# An antibody Fv against the toxin CcdB

The target, CcdB from Sphingomonadales: MAQFDVFRLDADTMVVDVQSDFHEGLRSRLTVPVQEVDVAGHRAKTRLNPIVVMNGQNFVVMTEWAASVPDGLLRQPVGSLADHRDVIIGAFDMLLTGF

The starting Fv: VH: EVQLVESGGGLIQPGGSLRLSCAASGLDFSRKDLSWVRQAPGKGLEWVSVIDFDGDTYYADSVKGRFTISRDNSKNTLYLQMNSLRAEDTAVYYCARGSTLRQSWGQGTLVTVSS VL: DIQMTQSPSSLSASVGDRVTITCQASQDISSFLNWYQQKPGKAPKLLIYDASNLQTGVPSRFSGSGSGTDFTFTISSLQPEDIATYYCQQTKDDIFTFGQGTRLEIK

In silico complex, binder last:
Amino acid sequence: MAQFDVFRLDADTMVVDVQSDFHEGLRSRLTVPVQEVDVAGHRAKTRLNPIVVMNGQNFVVMTEWAASVPDGLLRQPVGSLADHRDVIIGAFDMLLTGF
Amino acid sequence: EVQLVESGGGLIQPGGSLRLSCAASGLDFSRKDLSWVRQAPGKGLEWVSVIDFDGDTYYADSVKGRFTISRDNSKNTLYLQMNSLRAEDTAVYYCARGSTLRQSWGQGTLVTVSS
Amino acid sequence: DIQMTQSPSSLSASVGDRVTITCQASQDISSFLNWYQQKPGKAPKLLIYDASNLQTGVPSRFSGSGSGTDFTFTISSLQPEDIATYYCQQTKDDIFTFGQGTRLEIK
């Protein structure tokens, strides 16, 4: 289990683990839902809800829906968004500070 | 397996209105960018409009104010309402799912605007 | 709108030839440019996305390059089935304009 691993919690719910590996001893992880989307172009999105790519599919990061998930539910990741770390962290900066 | 089928084309007089539909099978339209692209007989491709996954709409200057793109996710259908039609709107109209990672196009429906 | 100028408008070449088509954008579009093939009576088919990436199932003789405003599409060895019209399309923003097309014929 690593930061930016993506997990499917149920048929309709996928989340990315955004909690630092430095804090992996906690009973829960801070997660953010990601929703599959198809985009036609590369228009600028808001910094709050970036578009990322995993396994050949586009996802929108629903940063303001961040929630704690028990670590026992975070098994067998379906992929990783580590390649998009800076944009995901930037979304949290936007959520927390407005910049 | 994915199929997009356009309908609603036909012959219409200038100034008239027409509504195009695009129905999908094997693909859920929810949270997808969807486009209309047209091609006049013997001419090149012209992008017409897109409705993005958030529901925002964008139009080519040539149709802005006259055409309205919309979708009904419960019916898995994309629409193009065309008002104040002109002879230069004569074209085959294609429905397209707009992902650069995965694209699907319909076969087109012909709209002819002629007196 | 971003205007796309495609050259040449038509081209005739022999089987086995290297074919090059260019596209110029009226402003910087980074690498956000697609190339399409369209055969008569058919819907367009995406060949190359984001300037240089080959779409799944497209033969390796097709390629693309460029960034900024100047883009190139190449067929390394022309085949008889490559008779078609080819289009570039910019996808930078919310407006997705096409080039005017290049009609390719086999001698």

The site centres on the target's loop from V37 to R43, with K45 and the strand residues Q35, E36 and I51 nearby. Antibody residues are marked HC (heavy chain) or LC (light chain) and numbered sequentially along each chain; unmarked residues are the target's. All structures and outcomes here are a prediction model's reading of the interface, and none comes from experiment.

## The heavy chain along D38 to K45

The first design changes G to I at HC position 98, in CDR-H3, where the glycine makes a backbone hydrogen bond with A40. The modelled interface deteriorates, and no reliable pose emerges. A branched side chain probably cannot fit where the backbones come so close.

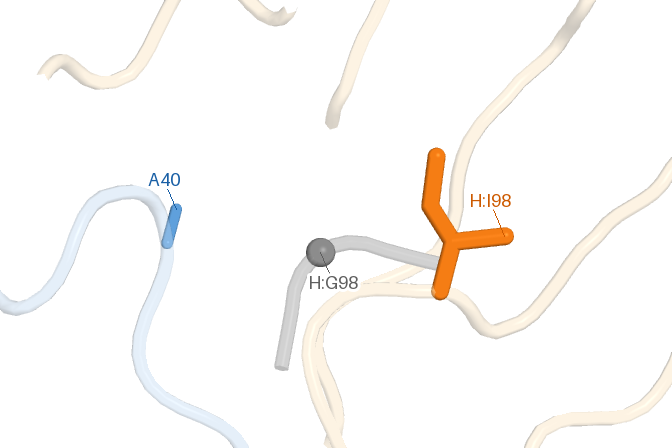
HC G98 to I beside A40, with the old side chain gray, the new one orange and the target blue. Each close-up shows one of several predicted models, with close polar atoms joined by dashes; only those that persist from model to model count as bonds in the text.

Next come D to E at HC position 33 and R to F at HC position 97. HC D33 lies along D38 to A40 and pairs with R43, while HC R97 pairs with D38. The modelled interface deteriorates sharply, with no dependable pose. A longer acid may crowd the loop, and phenylalanine cannot replace a salt bridge, but the effects are inseparable here.

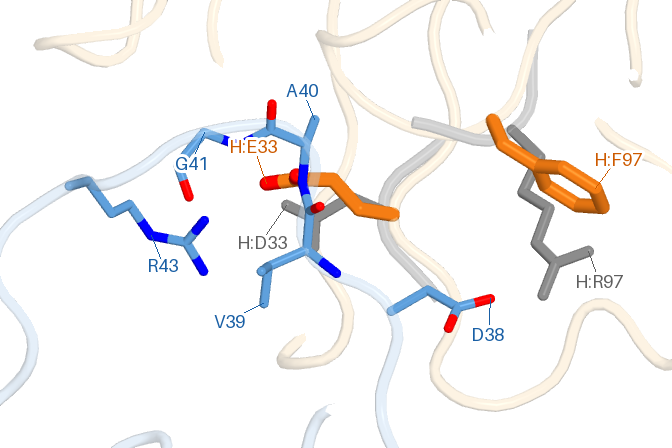
HC D33 to E and R97 to F near D38 to G41 and R43, overlaid on the earlier pose.

Another design combines Y to K at HC position 58, which has no steady contact, with S to T at HC position 99, which rests on D38. The modelled interface deteriorates and the pose becomes uncertain. Lysine may be unwelcome near R43 and K45, though the contacts establish no cause.

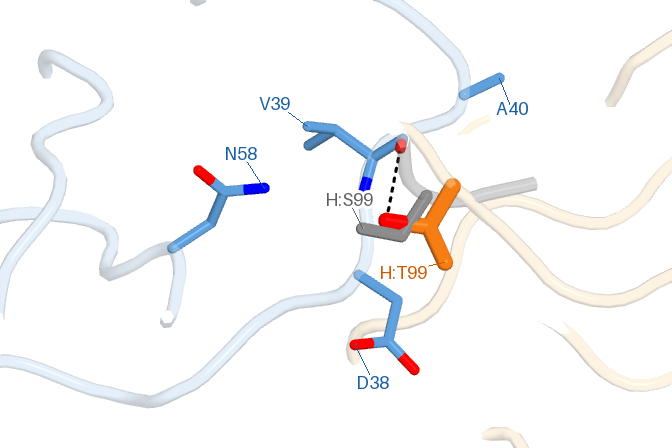
HC S99 to T near D38, V39, A40 and N58.

In CDR-H2, F to W at HC position 53 accompanies D to L at HC position 54. The phenylalanine lies against V37, V39, K45 and I51, and the aspartate pairs with K45. The modelled interface deteriorates badly, leaving no trustworthy pose. The larger ring, the lost charge or both could be responsible.

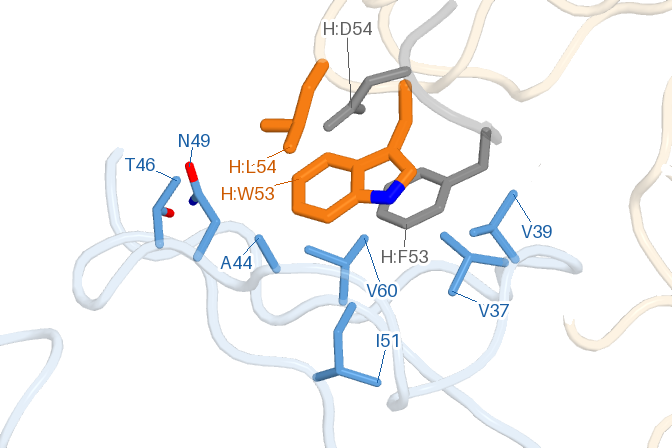
HC F53 to W and D54 to L near V37, V39, N49 and I51.

D to A at HC position 33 trims the CDR-H1 residue that hydrogen-bonds to D38 and A40 and pairs with R43. The modelled interface improves, making this the current lead. Alanine keeps a backbone bond to D38 and sits against D38 and A40. HC D52 leaves R43 for K45 and the A40 backbone, while HC G98 loses its A40 bond. Removing an acid beside D38 and making room for the loop apparently outweighs the lost pairings.

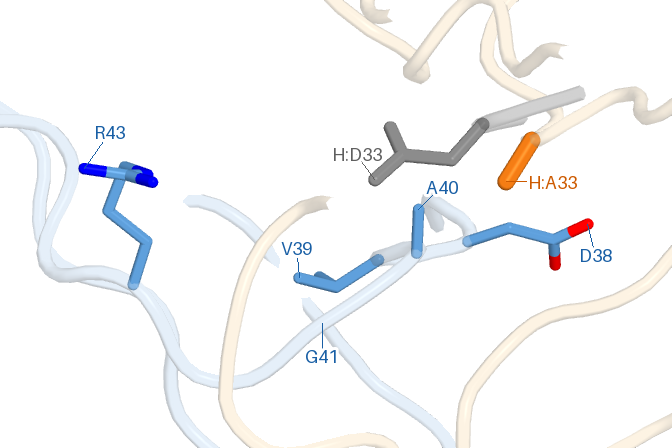
HC D33 to A beside D38 to G41 and R43.

## The hydrophobic patch and the surroundings of A40

The next design has F to Y at HC position 53, F to Y at LC position 32 and F to L at LC position 96. These rings touch the V37/V39/I51 patch, H42, and A40 with G41, respectively. Again the modelled interface improves, and all three mutations enter the current lead. The tyrosines keep much the same partners, LC L96 touches only A40, and HC T100 loses its hold on the loop. The contacts do not show which mutation helps.

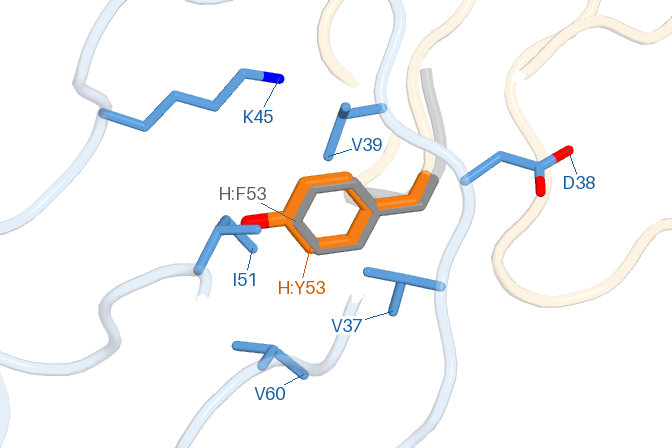
HC F53 to Y among V37, D38, V39, K45, I51 and V60.

V to F at HC position 50 and L to I at LC position 96 alter two residues touching A40, while Y to I at HC position 53 replaces the ring on the patch. The modelled interface deteriorates severely, without a credible pose. Crowding at A40 and poorer coverage of the patch are both plausible.

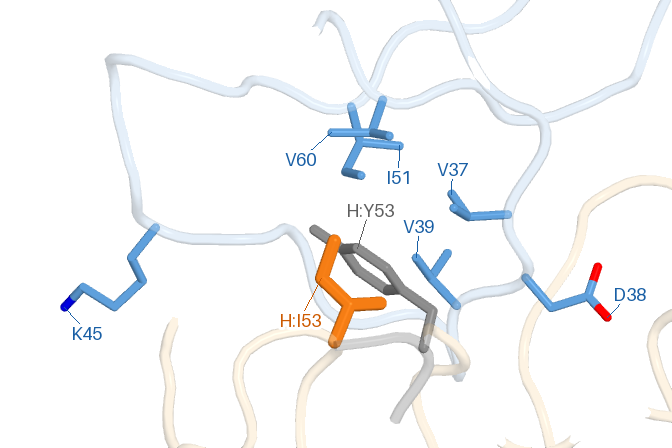
HC Y53 to I facing V37, V39, I51 and V60.

## Around H42 and R43

Y to E at HC position 58 replaces a ring that only grazes R43 and K45. The modelled interface is essentially unchanged, so the current lead stays. Both HC E58 and HC D56 now pair with R43, but such bridges at the rim may barely repay the cost of shedding water.

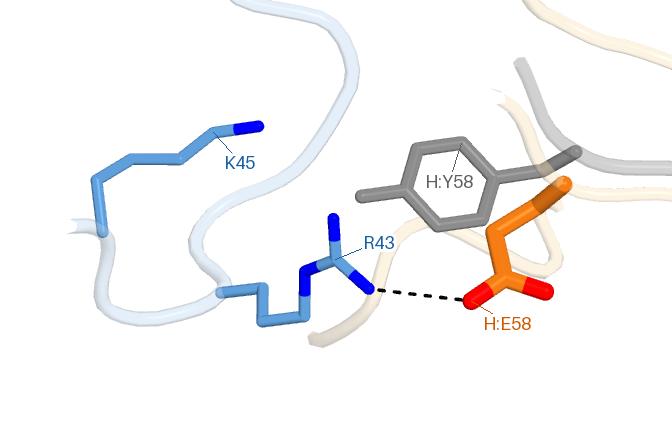
HC Y58 to E near R43 and K45.

S to Q at HC position 99, resting on D38, is paired with Y to D at LC position 32, resting on H42. Here the modelled interface deteriorates markedly, and the pose shifts. The glutamine contacts D38 and V39, the aspartate finds no steady partner, and HC R31 slides from E36 to D38 toward M62 and E64. Either the longer side chain or the missing ring could dislodge the Fv.

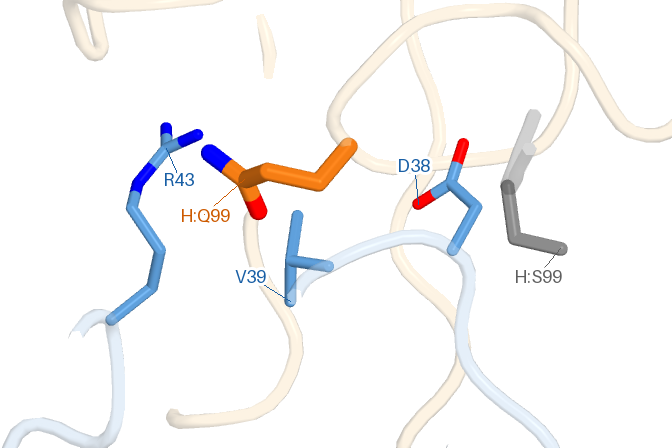
HC S99 to Q near D38, V39 and R43, with the old binder overlaid on the new pose.

In CDR-L3, D to Y at LC position 94 replaces an acid that pairs with R43 and bonds to the G41 backbone. The modelled interface improves, and this becomes the current lead. The tyrosine spreads across A40, G41, R43 and K45 and bonds to the R43 backbone, while LC D93 takes over the salt bridge. The likely gain is more buried surface with the charge still compensated.

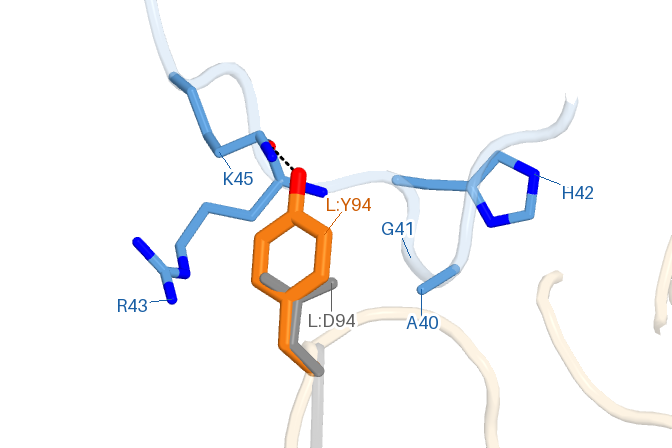
LC D94 to Y beside A40 to R43 and K45.

Y to H at LC position 32 swaps the ring lying against H42. The modelled interface holds level, and tyrosine is retained. Histidine keeps the packing and adds a hydrogen bond to H42, suggesting that either ring suffices.

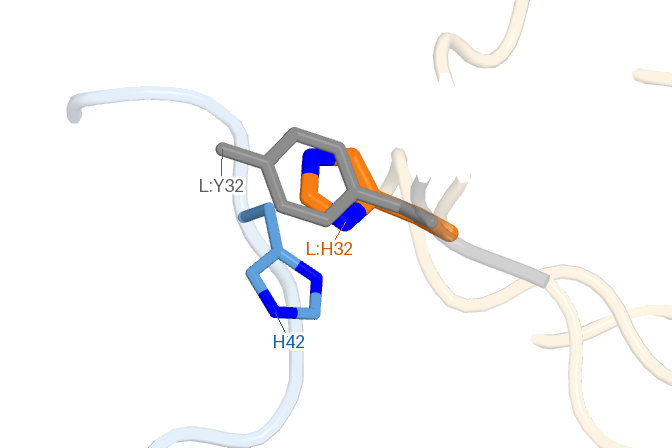
LC Y32 to H beside H42.

## CDR-H3 and the backbone contacts

One design combines A to D at HC position 33, T to K at HC position 100 and R to L at HC position 102. The alanine lines D38 to A40, the threonine has no steady partner, and the arginine pairs with E36. The modelled interface deteriorates steeply, with no reliable pose. Restoring the aspartate reverses an earlier gain, but the added lysine and lost salt bridge may also contribute.

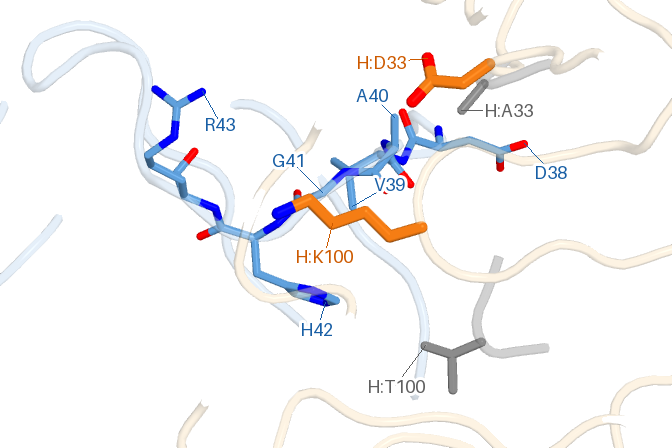
HC A33 to D and T100 to K near D38 to R43, overlaid on the earlier pose.

L to Q at HC position 101 changes a residue touching G56. The modelled interface stays about the same, and the current lead stands. Glutamine only brushes G56, so this peripheral contact probably matters little.

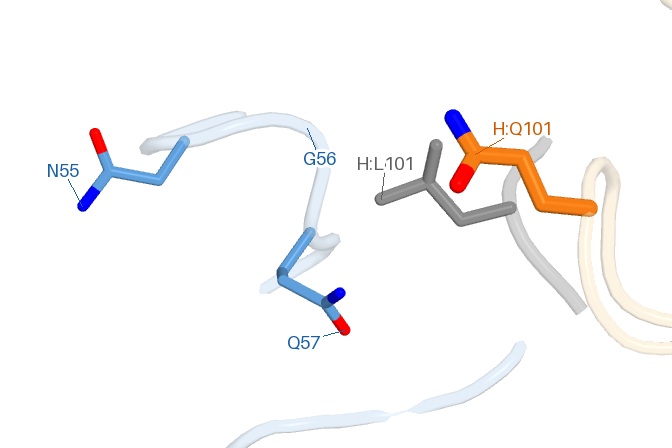
HC L101 to Q near N55, G56 and Q57.

T to Y at LC position 91 alters a residue whose backbone hydrogen-bonds with H42. The modelled interface deteriorates greatly. Tyrosine touches H42 but those bonds disappear, presumably because its bulk holds the chains apart.

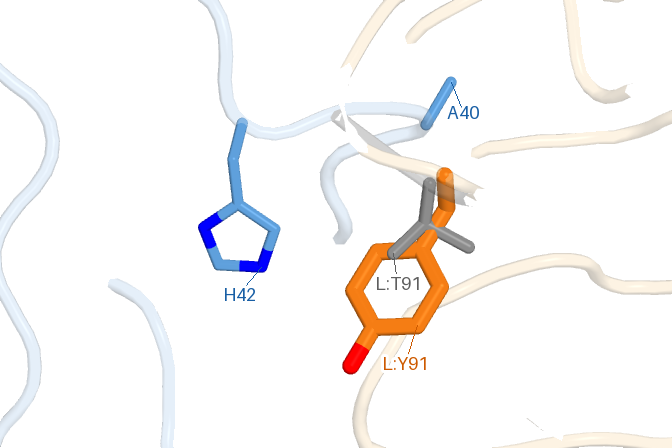
LC T91 to Y beside A40 and H42.

R to W at HC position 31 comes with K to Y at LC position 92. The arginine touches Q35 and V37 and bonds to the E36 and D38 backbones; the lysine makes backbone bonds with H42 and R43. The modelled interface improves, and both join the current lead. Tryptophan keeps all but the E36 bond, tyrosine adds packing on H42 and R43 to its backbone bonds, and LC Y94 gains a bond to G41. Extra aromatic coverage may explain this, although neither mutation is tested alone.

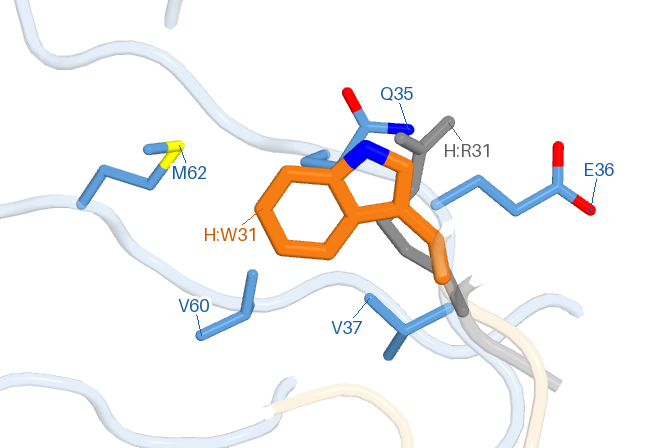
HC R31 to W near Q35, E36, V37, V60 and M62.

S to N at HC position 99 and T to G at HC position 100 change residues that now lack steady contacts. The modelled interface shows no real change, and neither is adopted. Asparagine bonds to the V39 and A40 backbones, perhaps merely replacing water, while glycine finds no partner.

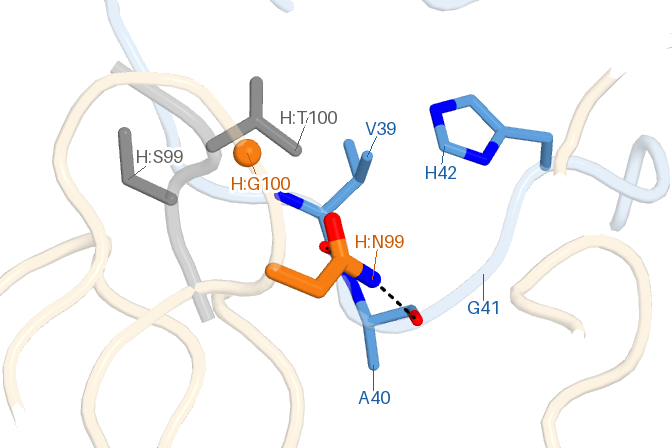
HC S99 to N and T100 to G near V39 to H42, with the old binder overlaid on the new pose.

## The whole interface

The best design overall is the one that introduces HC W31 and LC Y92: VH: EVQLVESGGGLIQPGGSLRLSCAASGLDFSWKALSWVRQAPGKGLEWVSVIDYDGDTYYADSVKGRFTISRDNSKNTLYLQMNSLRAEDTAVYYCARGSTLRQSWGQGTLVTVSS VL: DIQMTQSPSSLSASVGDRVTITCQASQDISSYLNWYQQKPGKAPKLLIYDASNLQTGVPSRFSGSGSGTDFTFTISSLQPEDIATYYCQQTYDYILTFGQGTRLEIK

It also carries HC A33 and Y53 and LC Y32, Y94 and L96. Its modelled interface is confidently predicted and greatly improved over the start.

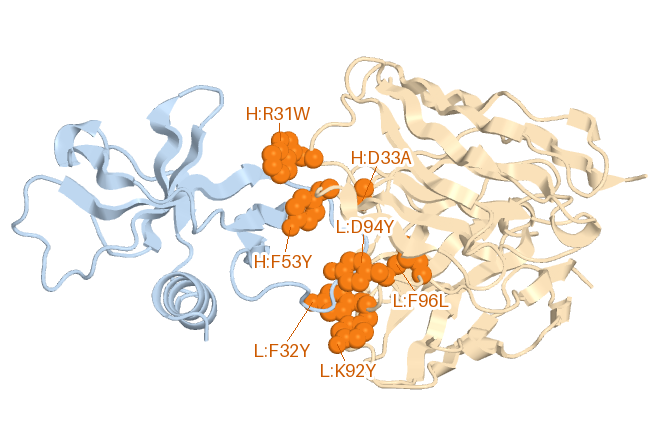
The final complex, with the target pale blue, the binder pale orange and the mutated side chains as orange spheres.

## What CcdB asks of a binder

The predictions favor a close fit to the target loop's backbone, held at D38 by HC 31 and 33 and at H42 and R43 by LC 91 and 92. That fit goes with small residues: alanine at HC 33, glycine at HC 98 and threonine at LC 91. Around them, the predictions favor aromatics, most clearly tyrosine at LC 94. The best design also has rings at HC 31 over Q35 and V37, HC 53 on the hydrophobic patch, and LC 32 and 92 against H42.

Complementary charges complete the modelled site: HC R97 meets D38, HC D52, D54 and D56 meet K45, and LC D93 meets R43. Extra polar contacts from HC 58, HC 99 or LC 32 bring no predicted gain. Above all, the predictions argue against bulk at HC 98 or LC 91 and against an acid at HC 33.